Mutating a nanobody against a Chloroflexota antibiotic biosynthesis monooxygenase

The target was the antibiotic biosynthesis monooxygenase from a Chloroflexota bacterium: MAAQIVRVWGGFGTNDGVDRYCLEHFSNSVLPHLRSIDGFVEVKVMTRQSLGETEVVVATTWDSIESVKAFAGDDYEKAVVEPIVGQLLSRFDDRVAHFRVAVAASRAAT

The starting nanobody, numbered sequentially rather than by an antibody scheme, was: QVQLQESGGGLVQAGGSLRLSCAASGYTVSTANNGWYRQAPGKEREFVAAINNLGGTNYADSVKGRFTISRDNAKNTVYLQMNSLKPEDTAVYYCAAFRGIRRGLDYWGQGTQVTVSS

All structures and binding outcomes here are computational predictions, and none has been measured.

1. The first mutant combined N33E in CDR1 with A50T and N53V in CDR2. In the starting nanobody, N33 lay against target R91 and hydrogen bonded to the backbone of target F92, while A50 touched target S90 and N53 touched target F92. Predicted binding was weaker, so the starting design remained the reference, meaning the best design so far and the parent of the next mutant. No reliable binding pose emerged, and the loss could not be assigned to any one mutation.

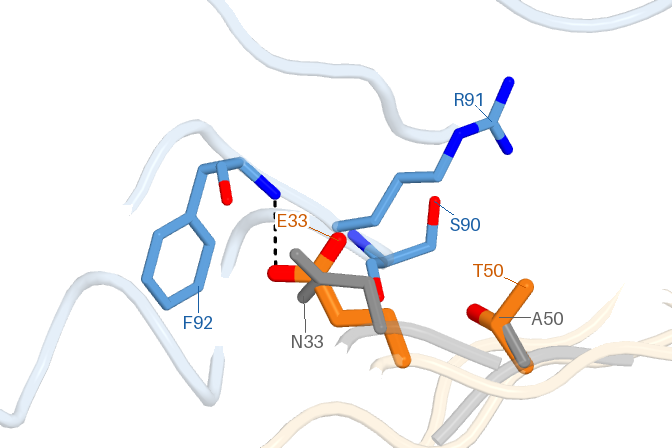
N33E and A50T beside target S90, R91 and F92, with old side chains in gray, new ones in orange and target residues in blue. Each close-up shows one of several predicted models, with close polar atoms joined by dashes; the text follows the consensus of the predictions, so the two can differ.

2. R102F replaced a CDR3 arginine that touched target V8 and formed a salt bridge with target E55. Predicted binding was essentially unchanged, and the mutation was not kept. The phenylalanine gave up the salt bridge but lay against target V8 and A97. Either the charge pair was worth little, or the added nonpolar contact roughly made up for it.

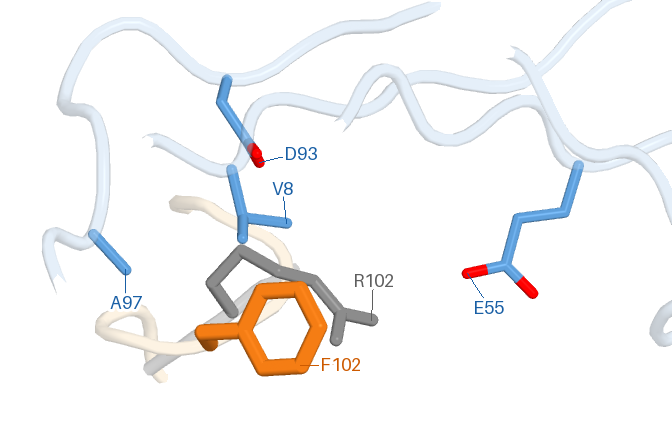
R102F with target V8, E55, D93 and A97.

3. F98R put a positive charge in CDR3 where an aromatic ring had rested against target R91. It was predicted to destabilize the complex, so F98 stayed. The mutant could not be placed with confidence. A plausible explanation is that an aromatic ring makes a good neighbor for the target's arginine, whereas a second arginine would repel it.

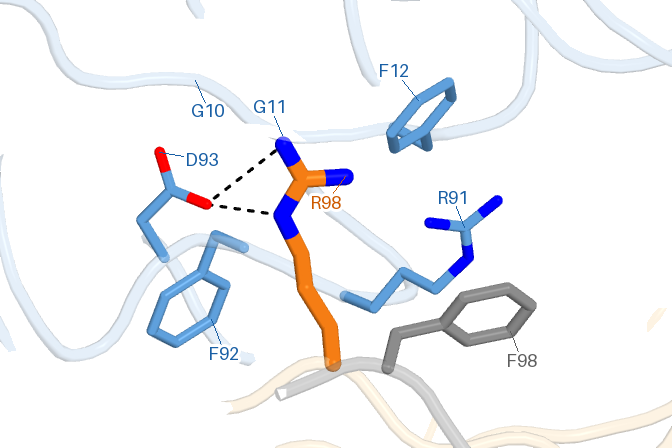
F98R near target F12, R91, F92 and D93.

4. G56L added a branched side chain at a CDR2 glycine that only grazed target G86. The result was weaker predicted binding, and the glycine was retained. There was no dependable pose to inspect, but leucine may have been too bulky here, or the loop may need a backbone shape that glycine adopts more easily.

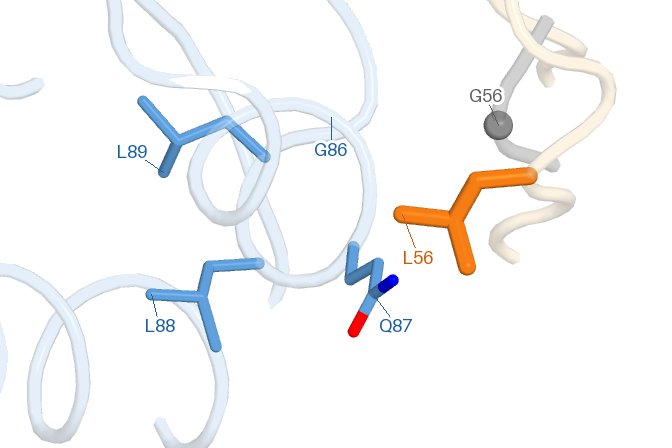
G56L alongside target G86, Q87, L88 and L89.

5. N52H changed a CDR2 asparagine that hydrogen bonded to the backbone of target G86 and L89 and sat against target G86 and F92. Binding was predicted to be weaker than for the reference, which stayed in place. The histidine's contacts were uncertain. Hydrogen bonds to a backbone demand precise geometry, and the larger ring probably could not reproduce that of the small amide.

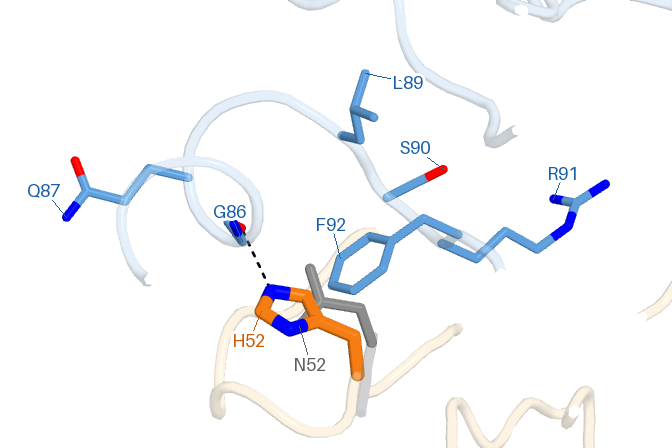
N52H among target G86, L89, S90 and F92.

6. N33Q lengthened by one methylene the CDR1 side chain that touched target R91 and bonded to the backbone of target F92. This was predicted to stabilize the complex, and the mutant became the reference. Q33 made the same contacts as the asparagine. Elsewhere, binder N53 lost its packing with target F92, and binder I101 lost a backbone hydrogen bond to target D93. The contacts therefore did not explain the gain, although the longer amide may have reached its partner more comfortably.

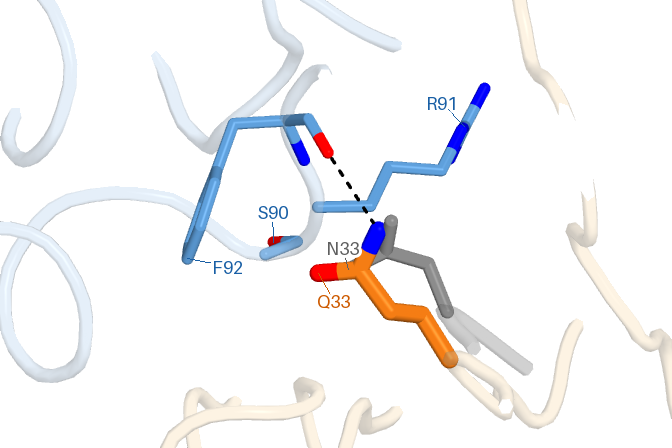
N33Q next to target S90, R91 and F92.

7. L54Q swapped a CDR2 leucine, which lay against target G86 and F92, for a polar residue of similar size. Predicted binding became much weaker, and L54 was kept. No trustworthy pose was obtained. A glycine and a phenylalanine ring offer a largely nonpolar surface, so glutamine would likely pay for shedding water there and get little back.

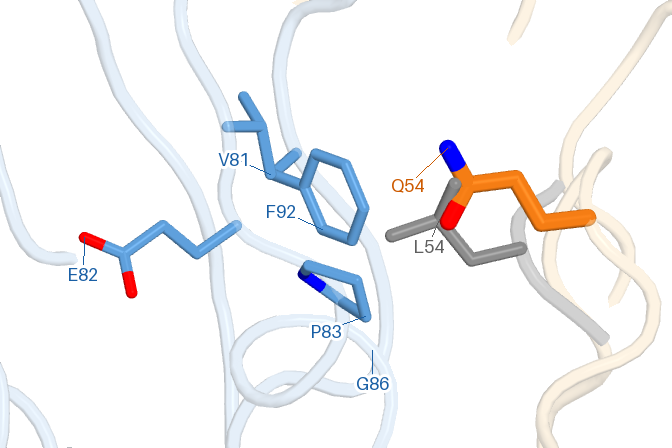
L54Q with target V81, P83, G86 and F92.

8. N53Y introduced a large aromatic residue in CDR2, where the asparagine now only brushed target F92 and D94. Predicted binding was stronger, and Y53 joined Q33 in the reference. The tyrosine lay along target F92, D93 and D94 and hydrogen bonded to the D93 backbone. Its reach probably turned a marginal position into a useful one, even though binder D61 now sat near the like-charged target D16.

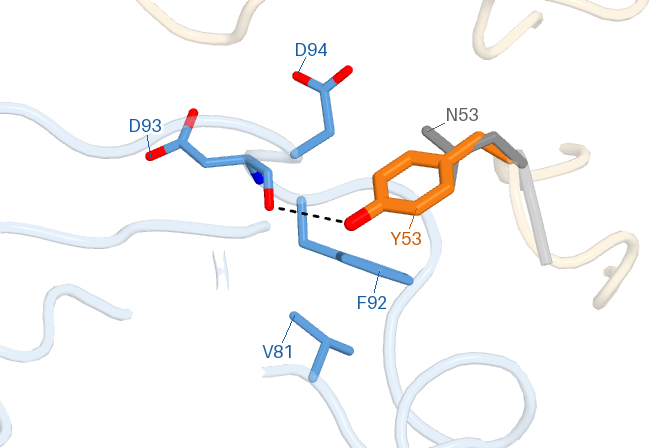
N53Y beside target V81, F92, D93 and D94.

9. Q33E, F98N and R102P were made together. Binder Q33 and F98 had both touched target R91, Q33 also bonded to the target F92 backbone, and binder R102 by now made only glancing contact with target D93. The combination was predicted to destabilize the complex greatly and was dropped. Its pose was unresolved. Losing the ring beside the target arginine, charging the amide position and constraining CDR3 with proline were all possible causes.

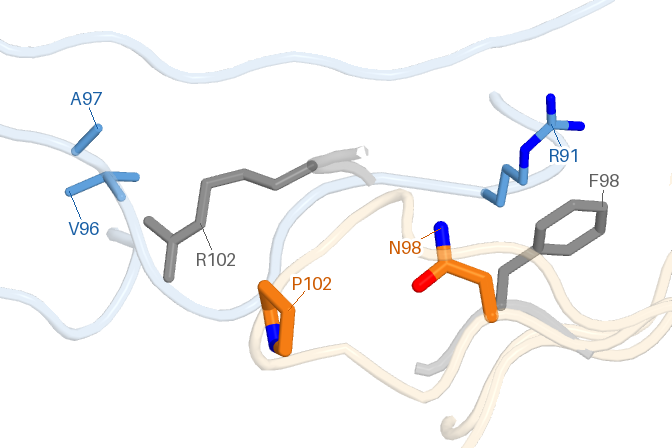
R102P and F98N, overlaid on the parent design's pose, with target R91, V96 and A97.

10. The next mutant carried Q33L, Y53W and I101N. Binder Q33 and Y53 had hydrogen bonded to the target backbone at F92 and D93, respectively, and binder I101 had contacted target F12, R91 and F92. Much weaker predicted binding left the reference as it was. The model settled on no clear arrangement. The mutations removed an amide, a hydroxyl and a hydrophobic side chain from the interface at once, and any of these could have mattered.

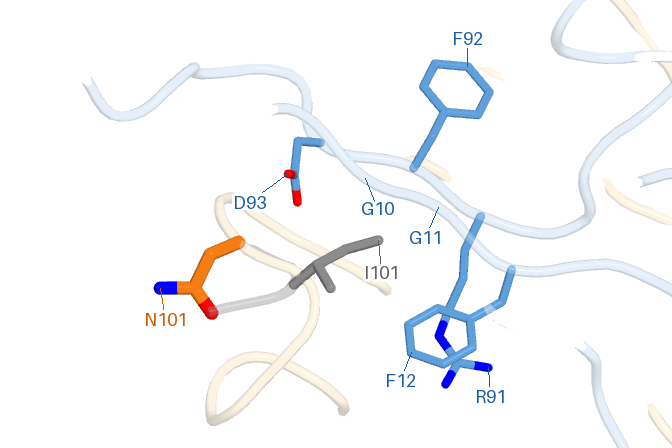
I101N near target G10, F12, R91 and F92.

11. Q33N, Y53I and L105T restored the original residue beside target R91 and F92, replaced the tyrosine lying along target F92 to D94, and changed a CDR3 leucine with no consistent target contact. Predicted binding was weaker, and none was carried forward. N33 kept the contacts of Q33, and T105 still had no steady partner. I53 touched target F92 and D94 but lost both the contact and the hydrogen bond with D93. That loss and the reversal of mutant 6 probably both contributed.

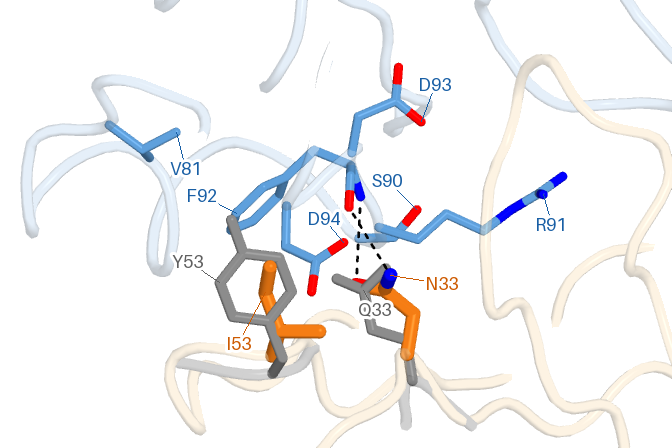
Y53I and Q33N with target R91, F92, D93 and D94.

12. N58Y, Y59G and F98L altered binder residues that had, in that order, rested against target S90, skimmed target T14 and leaned on target R91. Together they were predicted to destabilize the complex severely, so the reference held. No new contacts could be assigned reliably. Crowding near target S90, a less well supported CDR2 or the missing aromatic ring at binder position 98 might each have been responsible.

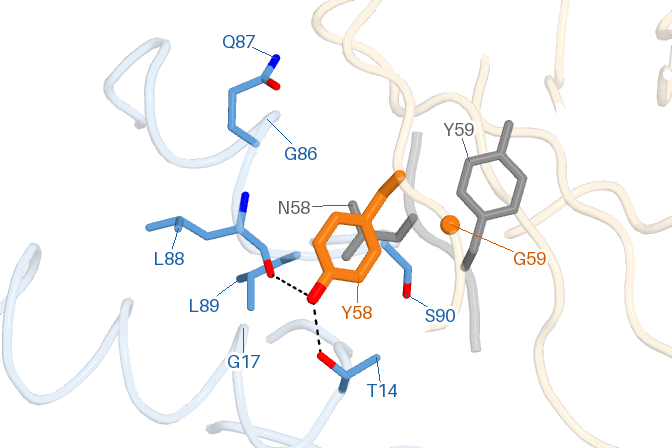
N58Y and Y59G near target T14, L89 and S90.

13. Y53N, L54W and N58H all fell in CDR2. Y53 had covered target F92 to D94, L54 had touched target G86 and F92, and N58 had touched target S90. Predicted binding was far weaker, and the set was discarded. The binding geometry was uncertain. Undoing mutant 8 presumably cost something, and the larger rings at binder positions 54 and 58 may have fitted poorly, but their effects were not separated.

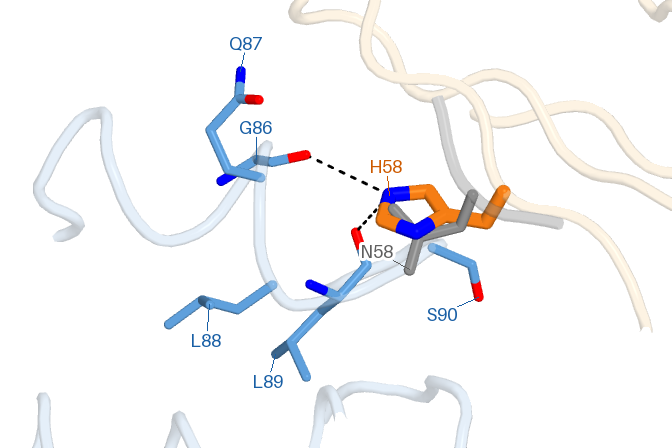
N58H alongside target residues G86 through S90.

14. L105N made a polar residue of the CDR3 leucine that had no steady contact with the target. It made no appreciable difference to predicted binding, and the reference kept L105. The asparagine found no lasting partner either, which suggested a tolerant position. Elsewhere, binder I101 lost contact with target F92 and binder D61 was no longer near target D16, with no evident net effect.

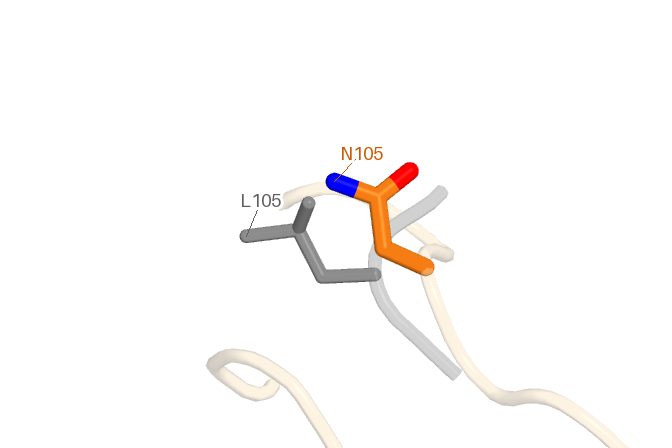
L105N, with no target residue close enough to be drawn.

15. N58E placed a longer, negatively charged side chain where the binder's asparagine had touched target S90. On its own, this mutation was predicted to destabilize the complex greatly, and N58 stayed. The mutant had no convincing pose. In the starting model N58 had also hydrogen bonded to the target S90 backbone, so the site may need a compact, neutral amide, which can donate a hydrogen bond as a carboxylate cannot.

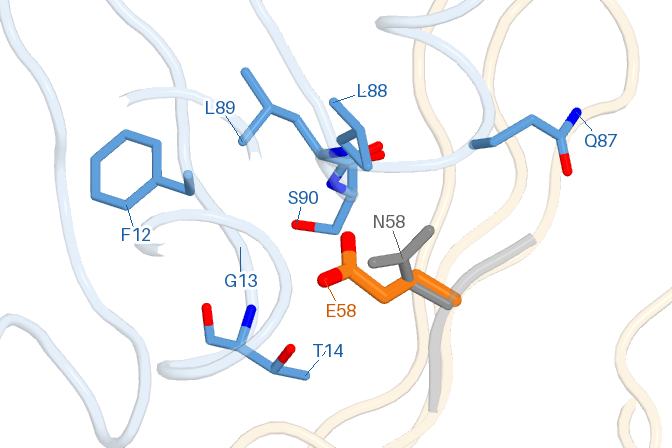
N58E, overlaid on the parent design's pose, with target T14, L89 and S90.

16. Y53G removed the binder side chain that lay along target F92, D93 and D94 and bonded to the D93 backbone. Predicted binding was much weaker, so the tyrosine remained. Glycine made no steady target contact, and separating binder D61 from target D16 did not make up for it. The lost packing and hydrogen bond were the likely cause, perhaps compounded by a more flexible CDR2.

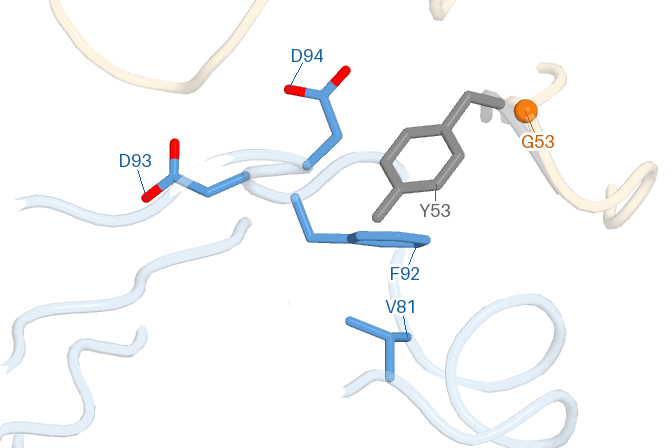
Y53G with target V81, F92, D93 and D94.

17. A50R, N52R and L54Y enlarged three CDR2 side chains. A50 had sat against target S90, N52 had bonded to the backbone of target G86 and L89, and both N52 and L54 had touched target G86 and F92. The prediction was for far weaker binding, and the reference was unchanged. The nanobody could not be positioned reliably. Two long, charged arginines may have overfilled a close-fitting patch, and losing N52 had already been costly in mutant 5, but no single cause was isolated.

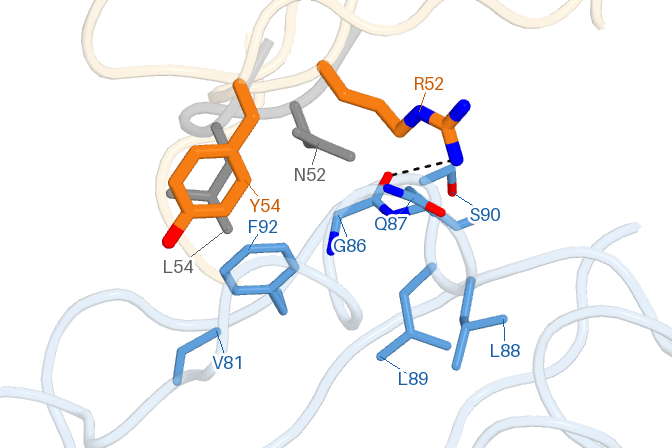
N52R and L54Y near target G86, L89, S90 and F92.

18. G100V, I101T and L105N were combined in CDR3. Neither G100 nor L105 had a consistent target contact, while I101 touched target F12, R91 and F92. Predicted binding was stronger, and all three entered the reference. V100 lay against target D94 and formed backbone-to-backbone hydrogen bonds with target D94 and R95. T101 now touched target R95, binder R102 gained contacts with target V96 and A97, and binder D61 was no longer near target D16. N105 still had no steady partner and had been neutral alone, so the gain probably came from one or both of the other mutations letting CDR3 pair with the target's main chain.

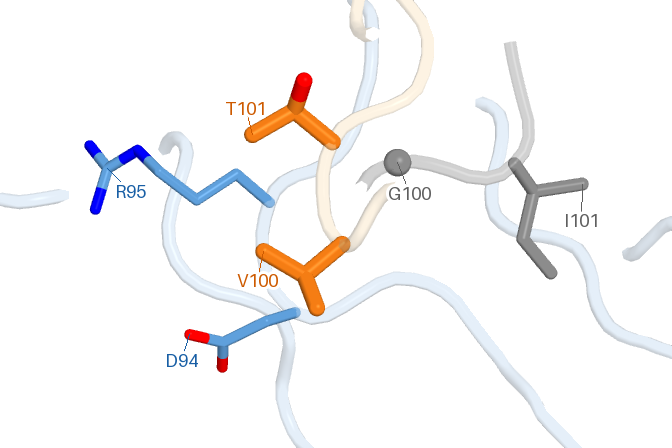
I101T and G100V with target D94 and R95, the parent binder overlaid on the mutant's pose.

The best design overall was mutant 18, carrying N33Q, N53Y, G100V, I101T and L105N. Its predicted binding was much stronger than that of the starting nanobody, and its interface was modelled with confidence.

Its sequence was: QVQLQESGGGLVQAGGSLRLSCAASGYTVSTAQNGWYRQAPGKEREFVAAINYLGGTNYADSVKGRFTISRDNAKNTVYLQMNSLKPEDTAVYYCAAFRVTRRGNDYWGQGTQVTVSS

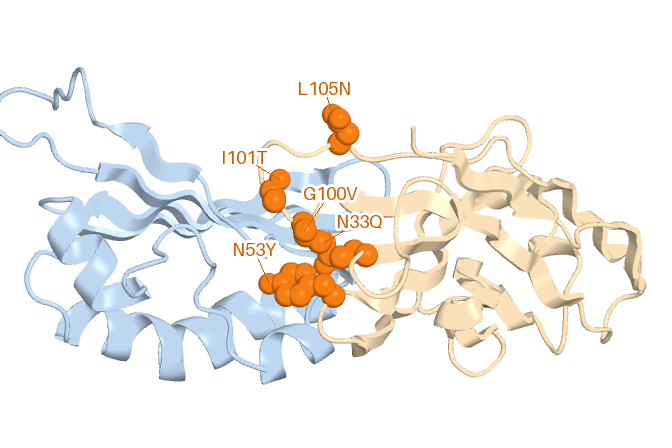
The whole final complex, with the target in pale blue, the binder in pale orange and the side chains that differ from the start as orange spheres.

The predictions favored a binder that followed the target from G86 to A97 and hydrogen bonded to its backbone. Neutral amides did much of this: binder Q33 bonded to target F92, N52 to target G86 and L89, and N58 to target S90. Tyrosine was the best residue tried at binder position 53, offering both a broad ring and a hydrogen bond to the target D93 backbone.

Around those bonds, the models favored leucine at binder position 54, against target G86 and F92, and an aromatic ring at 98, against target R91. The small binder A50 sat against target S90, though it was never mutated alone. In the framework, Y37 hydrogen bonded to target E53 and R91 and F47 touched target T14 and S90, but neither was varied.

In CDR3, the favored arrangement paired the backbone of binder V100 with target D94 and R95, and that of R102 with target R95. R102 also formed a salt bridge with target D93 in the final model, so its earlier tolerance of phenylalanine may not carry over. Binder position 105 appeared to matter little.

The predictions argued against a positive charge at binder position 98, a negative charge at 58, a polar replacement for L54, added bulk at 52 or 56, and removal of the side chain at 53. Every combination that replaced several of the residues contacting target G86 to D94 also weakened predicted binding.